# Fitting an antibody Fv to a DUF1491 domain protein

This site asks a binder to cover hydrophobic side chains while accommodating the acidic and basic groups around them. Burying a greasy patch usually helps, but burying a charge without a partner is costly. The target is a DUF1491 domain-containing protein from Alphaproteobacteria, and the site spans strands, helices and loops.

Target sequence: MSINSDFIVAAFIRETRKRFLDTYLIRRGDKSSGEIFLKLNNLDGFSKIYTYKKTKTSDPWEPYSSSDWEEEKVIKSKLNKIVNIDQDIWVIELDDKKGNSPNF

Starting Fv: VH: EVQLVESGPGLVKPSETLSLTCTVSRFSLRYQTVTWIRQPPGKGLEWIGGITNKEWDSYSSWAKSRVTISVDTSKNQFSLKLSSVTAADTAVYYCARNEEDDFSFGGLEALWGQGTLVTVSS VL: DIQMTQSPSSLSASVGDRVTITCQSIKSGSGFELGWYQQKPGKAPKLLIYETDNLESGVPSRFSGSGSGTDFTLTISSLQPEDFATYYCAGDPNFPYKITFGQGTKVEIK

This is the structural model for those sequences.
């Protein structure tokens, strides 16, 4: 059995805010099995996209498409395209000026 | 208590730009969407669009070409600019926010301002 | 933008009557949210029902929501004098975030 996506998202938002990092729910997805995308924003004009892999036992956040920092406009455009293809996905944004990995 | 207050000129000439500001009195909007809705006199509600503090935004289909919604976090203010107005843009304009929680973009509007009438007339 | 068809456009009722208003969405999908608003003349709309059947805080229990798929209903079990107002359904397809209101139902005293 896998953990429901809504629980994963809620737990992640709570954990990041406990660490004094702002986390935003941009789009709600399917509560049970919606794929989860994270926009990591370094607050310096650049972001990365991660996806959550429910099958991993550690470090579940994996880079999506590229591990490089990209400009805000490019990342928002990529996320919009992903949503257009799969309307069940979750999108969250994490602000971290240090750019640390979302895998705490 | 969180309050939203719309402000701006009540009269706008045809072909000009309508500009409105929504001022928020509390910090609870960090994670919420602020939206603009209008209601022509005697008619129904029409959703215009919304934006977050992180500038995630969305607009109704008719609004995309004429409307810009923006945010000034230092002033706790959100703005609406509607270009090239005509008499059809005469309406009461509301700002509103989605249901409060720890979220974010989306959701139905739970808290509304009192509204401000904008008349488009020569 | 989704389309919301609300009926009736108006109705007349007496205090104590059971009132039913319907709303039909042309589209629905994962994450679709439907709610109901009450608006009195000169006032901003007030959210009554969210997520189809959940009462907003402070809303009297005589209001209830129901529905599935594309068909949704607001019910007032025993109409009170303060319930004479215009009611709107509102739908959010979640993708993209865009709210569409129904055209409204005016509930008038008989």
């Amino acid at each position: 059995m896998s953990i429901n996506s809504d629980f994963i998202v809620a737990a992640f938002i709570r954990e990041t805010r406990k660490r004094f990092l702002d986390t935003y729910l941009i789009r709600r997805g399917d509560k049970s099995s919606g794929e989860i995308f994270l926009k990591l924003n370094n607050l310096d004009g650049f972001s990365k996209i991660y996806t959550y892999k429910k099958t991993k036992t550690s470090d579940p956040w994996e880079p999506y498409s590229s591990s490089d920092w990209e400009e805000e406009k490019v990342i928002k455009s990529k996320l919009n395209k992903i949503v257009n293809i799969d309307q069940d996905i979750w999108v969250i944004e994490l602000d971290d000026k240090k750019g640390n990995s979302p895998n705490f | 208590e969180v309050q939203l207050v719309e402000s701006g000129p009540g009269l706008v000439k045809p072909s000009e730009t309508l500009s409105l500001t929504c001022t928020v009195s509390r910090f609870s909007l960090r994670y919420q969407t602020v939206t603009w809705i209008r209601q022509p006199p005697g008619k129904g509600l029409e959703w215009i669009g919304g934006i977050t503090n992180k500038e995630w935004d969305s607009y109704s289909s008719w609004a995309k070409s004429r409307v810009t919604i923006s945010v000034d976090t230092s002033k706790n203010q959100f703005s609406l600019k509607l270009s090239s107005v005509t008499a059809a843009d005469t309406a009461v304009y509301y700002c509103a926010r989605n249901e409060e929680d720890d979220f974010s973009f989306g959701g139905l509007e739970a808290l509304w301002g009192q509204g401000t009438l904008v008349t488009v007339s020569s | 933008d989704i389309q919301m068809t609300q009926s009736p456009s108006s109705l007349s009722a007496s205090v104590g009557d059971r009132v039913t208003i319907t709303c039909q969405s042309i589209k629905s999908g994962s994450g679709f949210e439907l709610g109901w608003y009450q608006q009195k003349p000169g006032k901003a709309p007030k959210l009554l029902i969210y997520e189809t059947d959940n009462l907003e805080s402070g809303v009297p229990s005589r209001f209830s929501g129901s529905g599935s798929g594309t068909d949704f209903t607001l019910t007032i079990s025993s109409l009170q004098p303060e319930d004479f107002a215009t009611y709107y359904c509102a739908g959010d397809p979640n993708f993209p975030y865009k709210i569409t209101f129904g055209q409204g139902t005016k509930v008038e005293i008989k």

Every complex here is a computed model, and every binding outcome is a prediction rather than a measurement. H: and L: mark the binder's heavy and light chains, each numbered sequentially, while unprefixed residues belong to the target. Each variant is built on the current lead and compared with it.

## 1. H:Y31V/H:K54I

H:Tyr31 packs against Arg17 and Tyr24 and hydrogen-bonds to Asp22. H:Lys54 lies against Tyr24, makes a backbone hydrogen bond to Lys76, and forms salt bridges with Glu93 and Asp95.

This variant is predicted to be a worse binder than the starting design, which stays the lead. The model cannot place it reliably. Isoleucine cannot pair with the acids, a plausible cost, though valine also gives up the tyrosine's hydrogen bond.

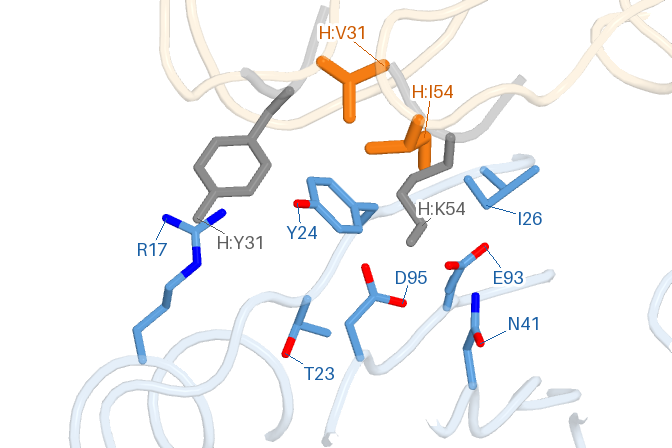
H:Y31V/H:K54I near Arg17, Tyr24, Glu93 and Asp95, with old side chains gray, new ones orange and target residues blue. Dashes in these pictures mark polar contacts in a single prediction; some don't hold up in repeat predictions, and the text doesn't count them.

## 2. L:N94E/L:F95Y

L:Asn94 hydrogen-bonds to the Arg28 backbone, and L:Phe95 rests on Arg27, Val83, Asn84 and Gln87.

The expected effect on affinity is detrimental, and no dependable pose emerges. Glutamate lacks asparagine's side-chain hydrogen-bond donor, while tyrosine brings a hydroxyl to a partly nonpolar surface. Either could be responsible.

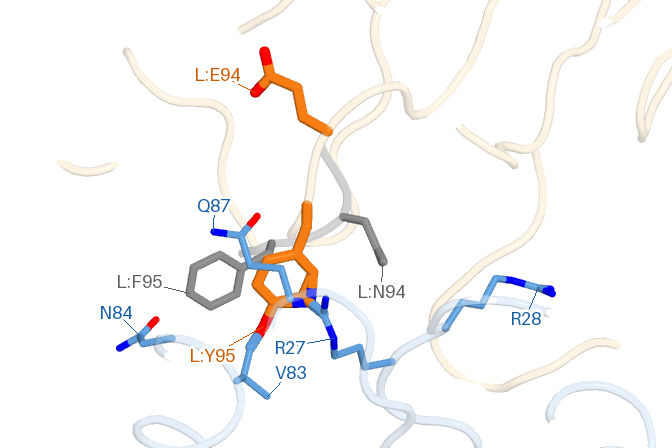
L:N94E/L:F95Y beside Arg27, Arg28, Val83, Asn84 and Gln87.

## 3. H:D102W/L:S30H

H:Asp102 makes a backbone hydrogen bond to Arg17, and L:Ser30 hydrogen-bonds to Asp88.

Relative to the lead, predicted binding deteriorates. With the docking uncertain, I can only suggest that losing an acid near Arg17, or disturbing the serine's bond, is unhelpful.

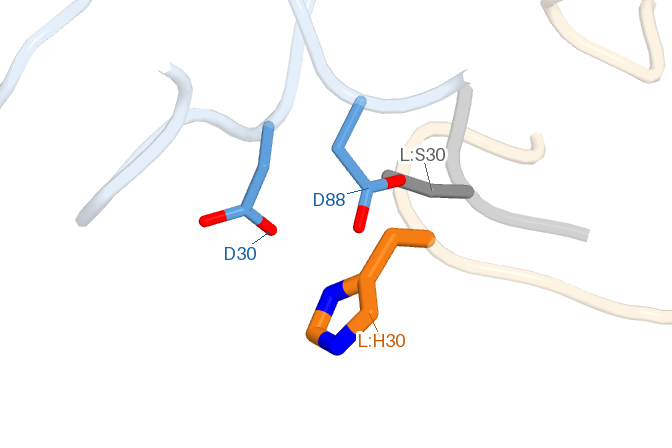
L:S30H next to Asp30 and Asp88.

## 4. H:L29S/H:Y31L

H:Leu29 has no stable target contact. H:Tyr31 still touches Arg17, Asp22 and Tyr24.

In a word, the prediction is "better", and this becomes the current lead. H:Leu31 packs on Tyr24 and Ile26, H:Ser29 grazes Tyr24, and L:Ser30 picks up Gly29. The gain comes despite losing the H:Arg30 salt bridge to Asp22 and the packing of L:Phe95 on Arg27 and Val83. Leucine may suit this hydrophobic strand surface, but the serine could also help by letting the loop settle differently.

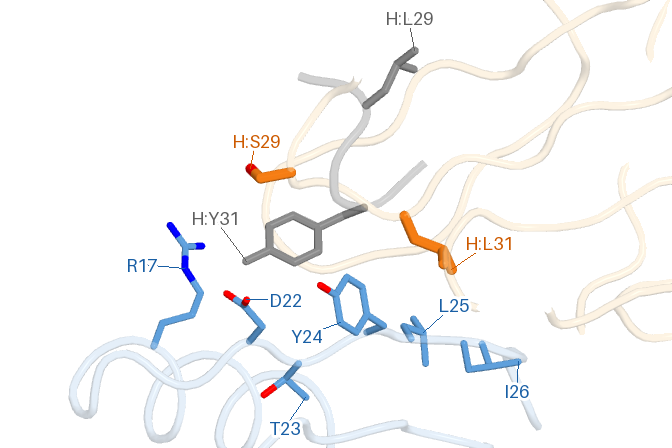
H:L29S/H:Y31L by Arg17, Asp22, Tyr24 and Ile26.

## 5. H:F105I/L:N94S

H:Phe105 packs on Leu25, Ile26 and Arg28, and shares a backbone-to-backbone hydrogen bond with Leu25. L:Asn94 lies against Arg27 and bonds to the Arg28 backbone.

Binding probably stays about the same, so neither change is kept. H:Ile105 packs on Leu25, Arg28 and Trp90, while L:Ser94 only brushes Arg27. Both hydrogen bonds disappear, as does the L:Ser30 contact with Gly29. The new packing may compensate.

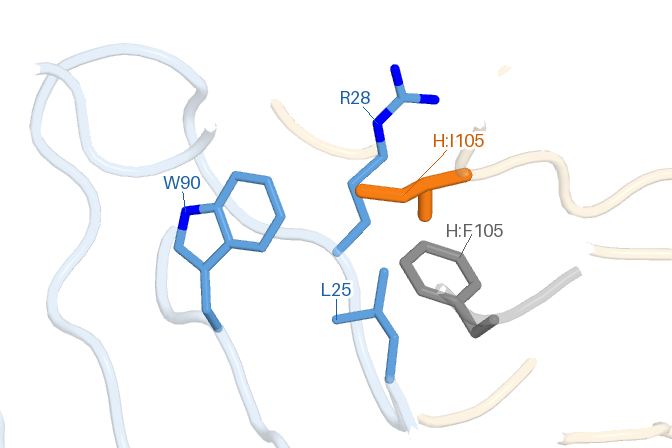
H:F105I near Leu25, Arg28 and Trp90, with the old binder laid onto the new pose.

## 6. H:S29F/H:K54F

H:Ser29 makes only glancing contact with Tyr24. H:Lys54 packs on Tyr24 and Glu93, keeping its Lys76 hydrogen bond and its salt bridges.

These changes make the binder much less sticky in the prediction, with no trustworthy pose. Phenylalanine at H:54 would leave Glu93 and Asp95 without their partner, and extra bulk at H:29 may add to the damage.

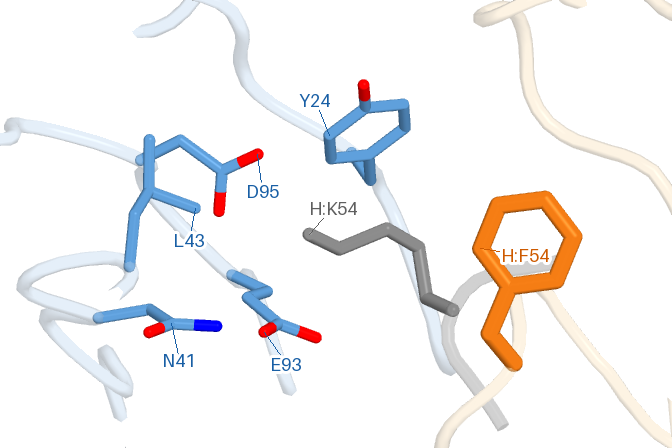
H:K54F among Tyr24, Leu43, Glu93 and Asp95, with the variant laid onto the earlier design's pose.

## 7. L:S30F/L:E51D

L:Ser30 packs on Gly29 and Asp88, and hydrogen-bonds to Asp88 and the Asp30 backbone. L:Glu51 just reaches Arg28.

The variant is predicted to bind about as well as the lead, which stays. L:Phe30 lies across Gly29, Asp30 and Lys31, and the shorter L:Asp51 has no lasting contact. The ring's packing seems to offset the lost hydrogen bonds.

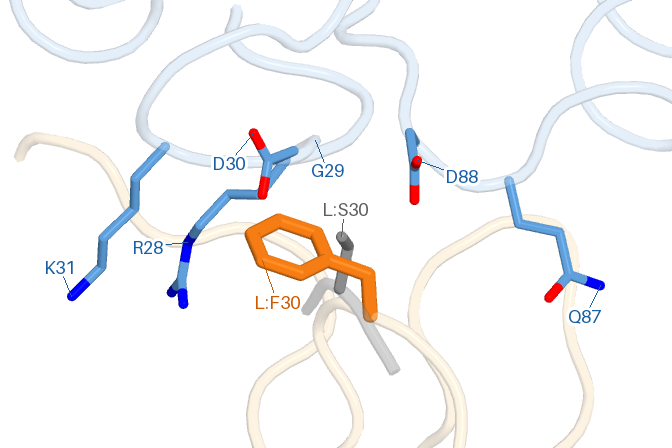
L:S30F against Gly29, Asp30, Lys31 and Asp88.

## 8. H:W56R/L:G31W

H:Trp56 packs against Ile26, Lys39, Lys76 and Leu79 and hydrogen-bonds to Glu93. L:Gly31 sits at the fringe of Arg28.

The predicted effect on affinity is strongly detrimental, and the model finds no convincing placement. Arginine would replace a broad ring with a positive charge between target lysines, which looks costly. Tryptophan in place of glycine could also crowd or distort the light-chain loop.

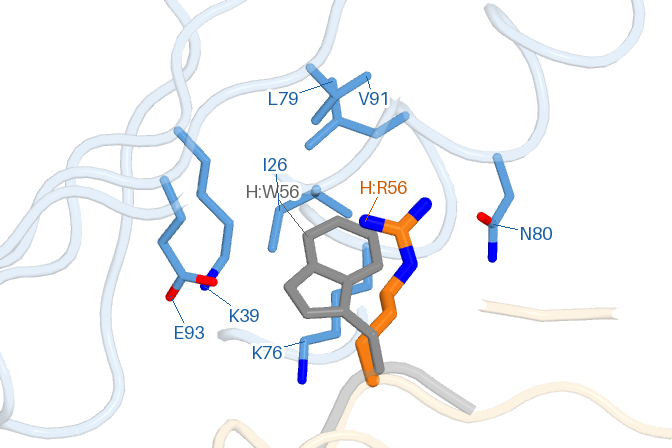
H:W56R near Ile26, Lys39, Lys76, Leu79 and Glu93, with the variant laid onto the earlier design's pose.

## 9. H:K54L/L:E51Q

H:Lys54 bridges to Glu93 and Asp95 from its position against Tyr24, while L:Glu51 skims Arg28.

Modelled binding deteriorates sharply, again without a reliable pose. Isoleucine, phenylalanine and leucine at H:54 have now all accompanied losses. None is tested alone, but the missing positive charge is the likely common cause.

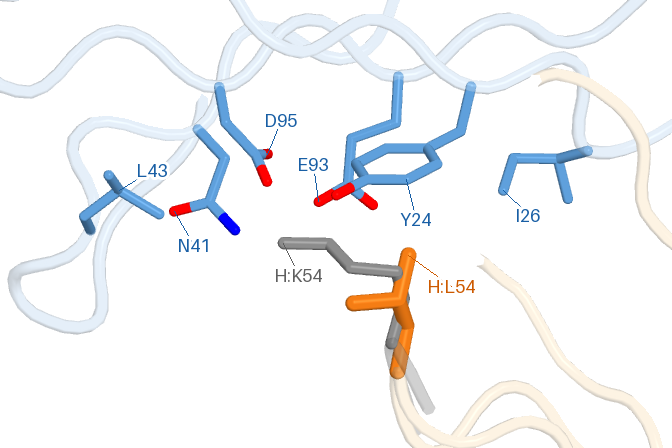
H:K54L near Tyr24, Ile26, Glu93 and Asp95.

## 10. H:L31W/L:Y97I

H:Leu31 covers Tyr24 and Ile26, and L:Tyr97 has marginal contact with Asn84.

The short verdict on predicted binding is "much worse". Neither new residue holds a target contact, although L:Gly31 gains a backbone hydrogen bond to Arg28. Tryptophan may be too large for leucine's spot, or L:Tyr97 may support its own loop.

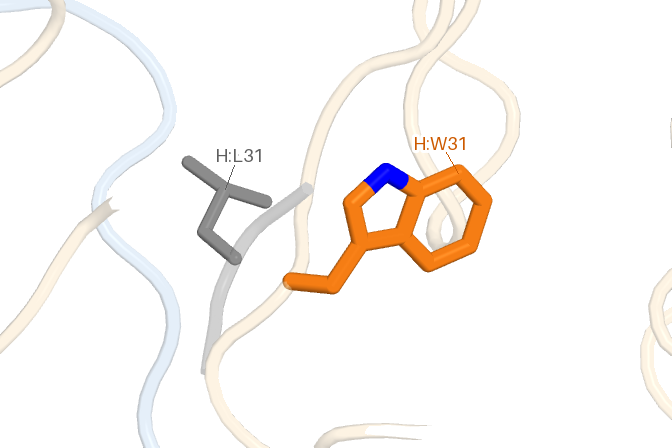
H:L31W with the old binder laid onto the new pose, where no target residue is close enough to draw.

## 11. H:L31Y/L:S30L

H:Leu31 sits on Tyr24 and Ile26, and L:Ser30 hydrogen-bonds to Asp88 and the Asp30 backbone.

Binding probably deteriorates a great deal. Neither replacement engages the target consistently, though L:Phe95 regains Arg27. Since phenylalanine at L:30 appears tolerated, lost serine bonds alone are an incomplete explanation, and I suspect the lost H:Leu31 packing matters.

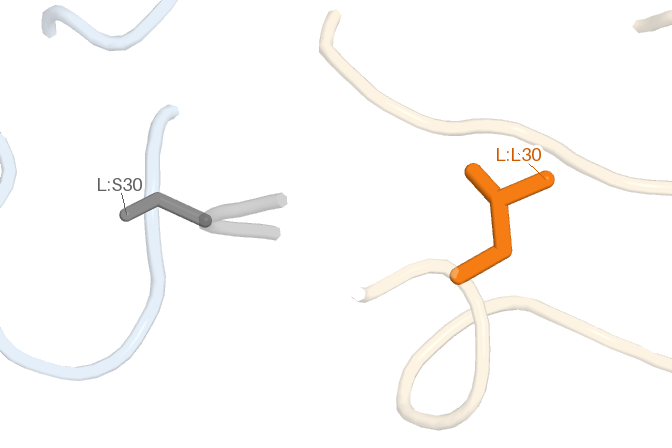
L:S30L with the old binder laid onto the new pose, with no target residue near enough to show.

## 12. H:L31Y/L:Y97P

The residues replaced are H:Leu31, on Tyr24 and Ile26, and L:Tyr97, at the edge of Asn84.

This pair leaves the binder far less sticky in the model. H:Tyr31 reaches Ile26 but not Tyr24, and L:Pro97 makes no steady contact. L:Asn94 loses its hold on Arg27 and Arg28, while gains elsewhere include H:Phe103 on Ala10 and L:Phe95 on Arg27. Aromatics at H:31 consistently fare poorly against leucine, though proline may also reshape the light-chain loop here.

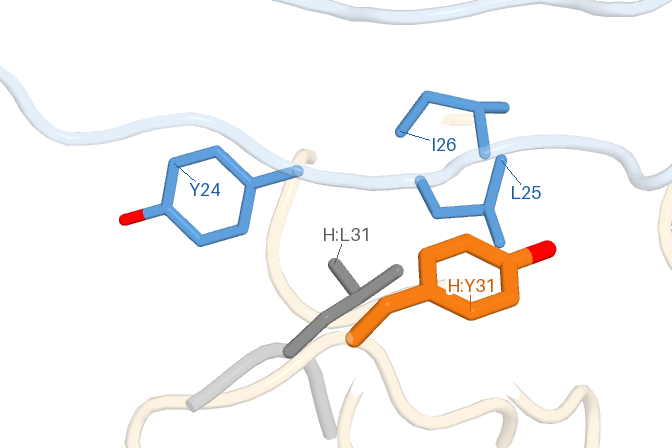
H:L31Y beside Tyr24, Leu25 and Ile26.

## 13. H:T52N/H:F103D

H:Thr52 has no persistent target contact, and H:Phe103 only grazes Arg17 and Leu25.

This variant is predicted to be a better binder and becomes the lead. H:Asn52 brushes Ile26, H:Asp103 keeps the same faint contacts, and L:Ser30 loses Gly29. The contacts do not explain the gain. An acid near Arg17 might help electrostatically, but no salt bridge appears.

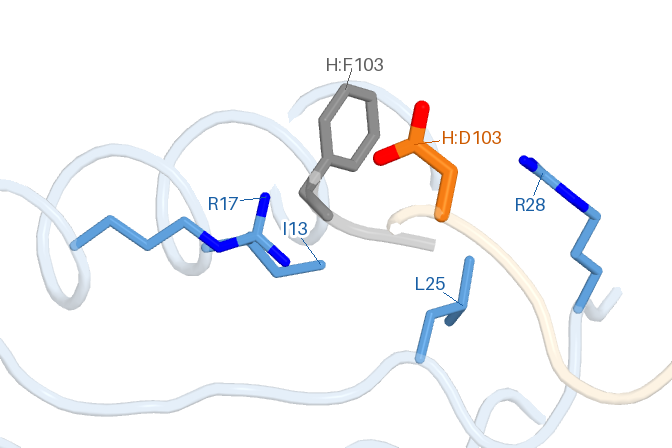
H:F103D near Ile13, Arg17, Leu25 and Arg28.

## 14. L:K27S/L:F95W

L:Lys27 lightly touches Gln87. In the current lead, L:Phe95 offers only a backbone hydrogen bond to Arg27.

The expected effect on affinity is beneficial, and both changes carry forward. L:Trp95 keeps that bond and adds packing on Ile26, Leu79, Asn80 and Val83, while L:Ser27 has no steady contact. The larger ring plausibly fills the space between strand and helix, although removing the lysine may contribute too.

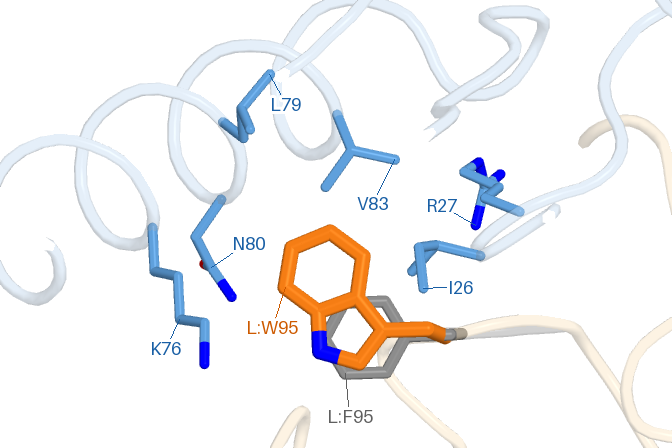
L:F95W among Ile26, Arg27, Leu79, Asn80 and Val83.

## 15. H:K54R/L:E33R

H:Lys54 packs on Tyr24 and Glu93, bonds through its backbone to Lys76, and pairs with Glu93 and Asp95. L:Glu33 has no regular target contact.

Predicted binding deteriorates, so the lead stands. H:Arg54 keeps the salt bridges, the Lys76 bond and the Tyr24 contact, but loses packing on Glu93. L:Arg33 just reaches Arg28. Repulsion between those arginines, or a poorer fit at H:54, could explain the drop.

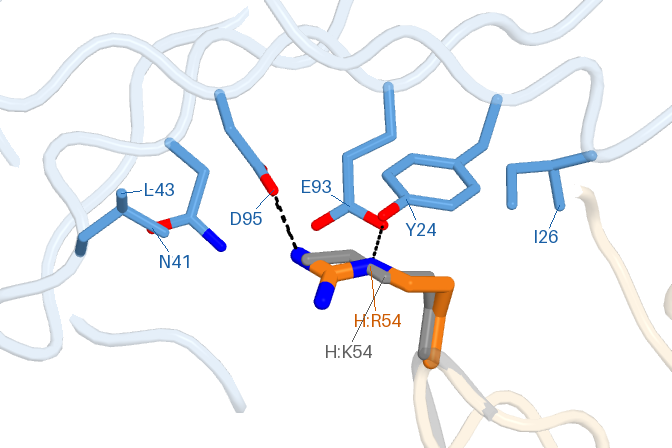
H:K54R beside Tyr24, Glu93 and Asp95.

## What this target wants

The best design is variant 14, which carries H:L29S/H:Y31L/H:T52N/H:F103D/L:K27S/L:F95W. It is predicted to bind far better than the start, and its interface is modelled with confidence.

Final Fv: VH: EVQLVESGPGLVKPSETLSLTCTVSRFSSRLQTVTWIRQPPGKGLEWIGGINNKEWDSYSSWAKSRVTISVDTSKNQFSLKLSSVTAADTAVYYCARNEEDDDSFGGLEALWGQGTLVTVSS VL: DIQMTQSPSSLSASVGDRVTITCQSISSGSGFELGWYQQKPGKAPKLLIYETDNLESGVPSRFSGSGSGTDFTLTISSLQPEDFATYYCAGDPNWPYKITFGQGTKVEIK

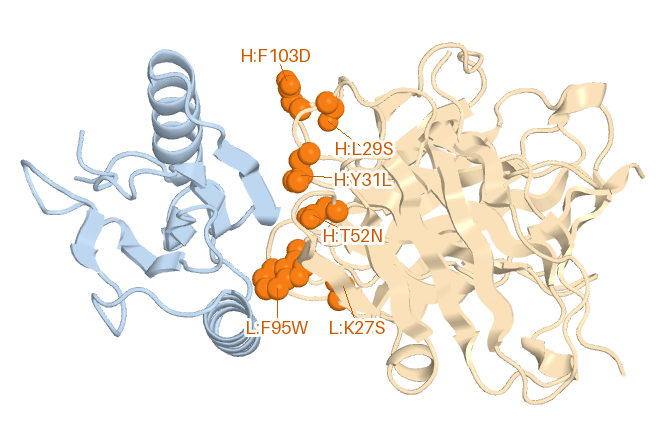
The final complex, with the target pale blue, the binder pale orange and side chains that differ from the start as orange spheres.

The predictions favor hydrophobic packing around Ile26: leucine at H:31 reaching Tyr24, tryptophan at H:56 reaching Leu79 and Val91, and tryptophan at L:95 reaching Leu79 and Val83. H:Phe105 covers Leu25 and Ile26, though isoleucine seems tolerable there.

They also favor partners for the target's acids, chiefly H:Lys54 for Glu93 and Asp95, backed by the H:Trp56 hydrogen bond to Glu93. L:Ser30 and L:Asn94 add hydrogen bonds to the target's loops, but look more replaceable.

The changes to avoid are hydrophobic residues at H:54, aromatics at H:31 and probably new positive charges at H:56 or near Arg28. Every variant combines two changes, so these position-by-position preferences remain inferences.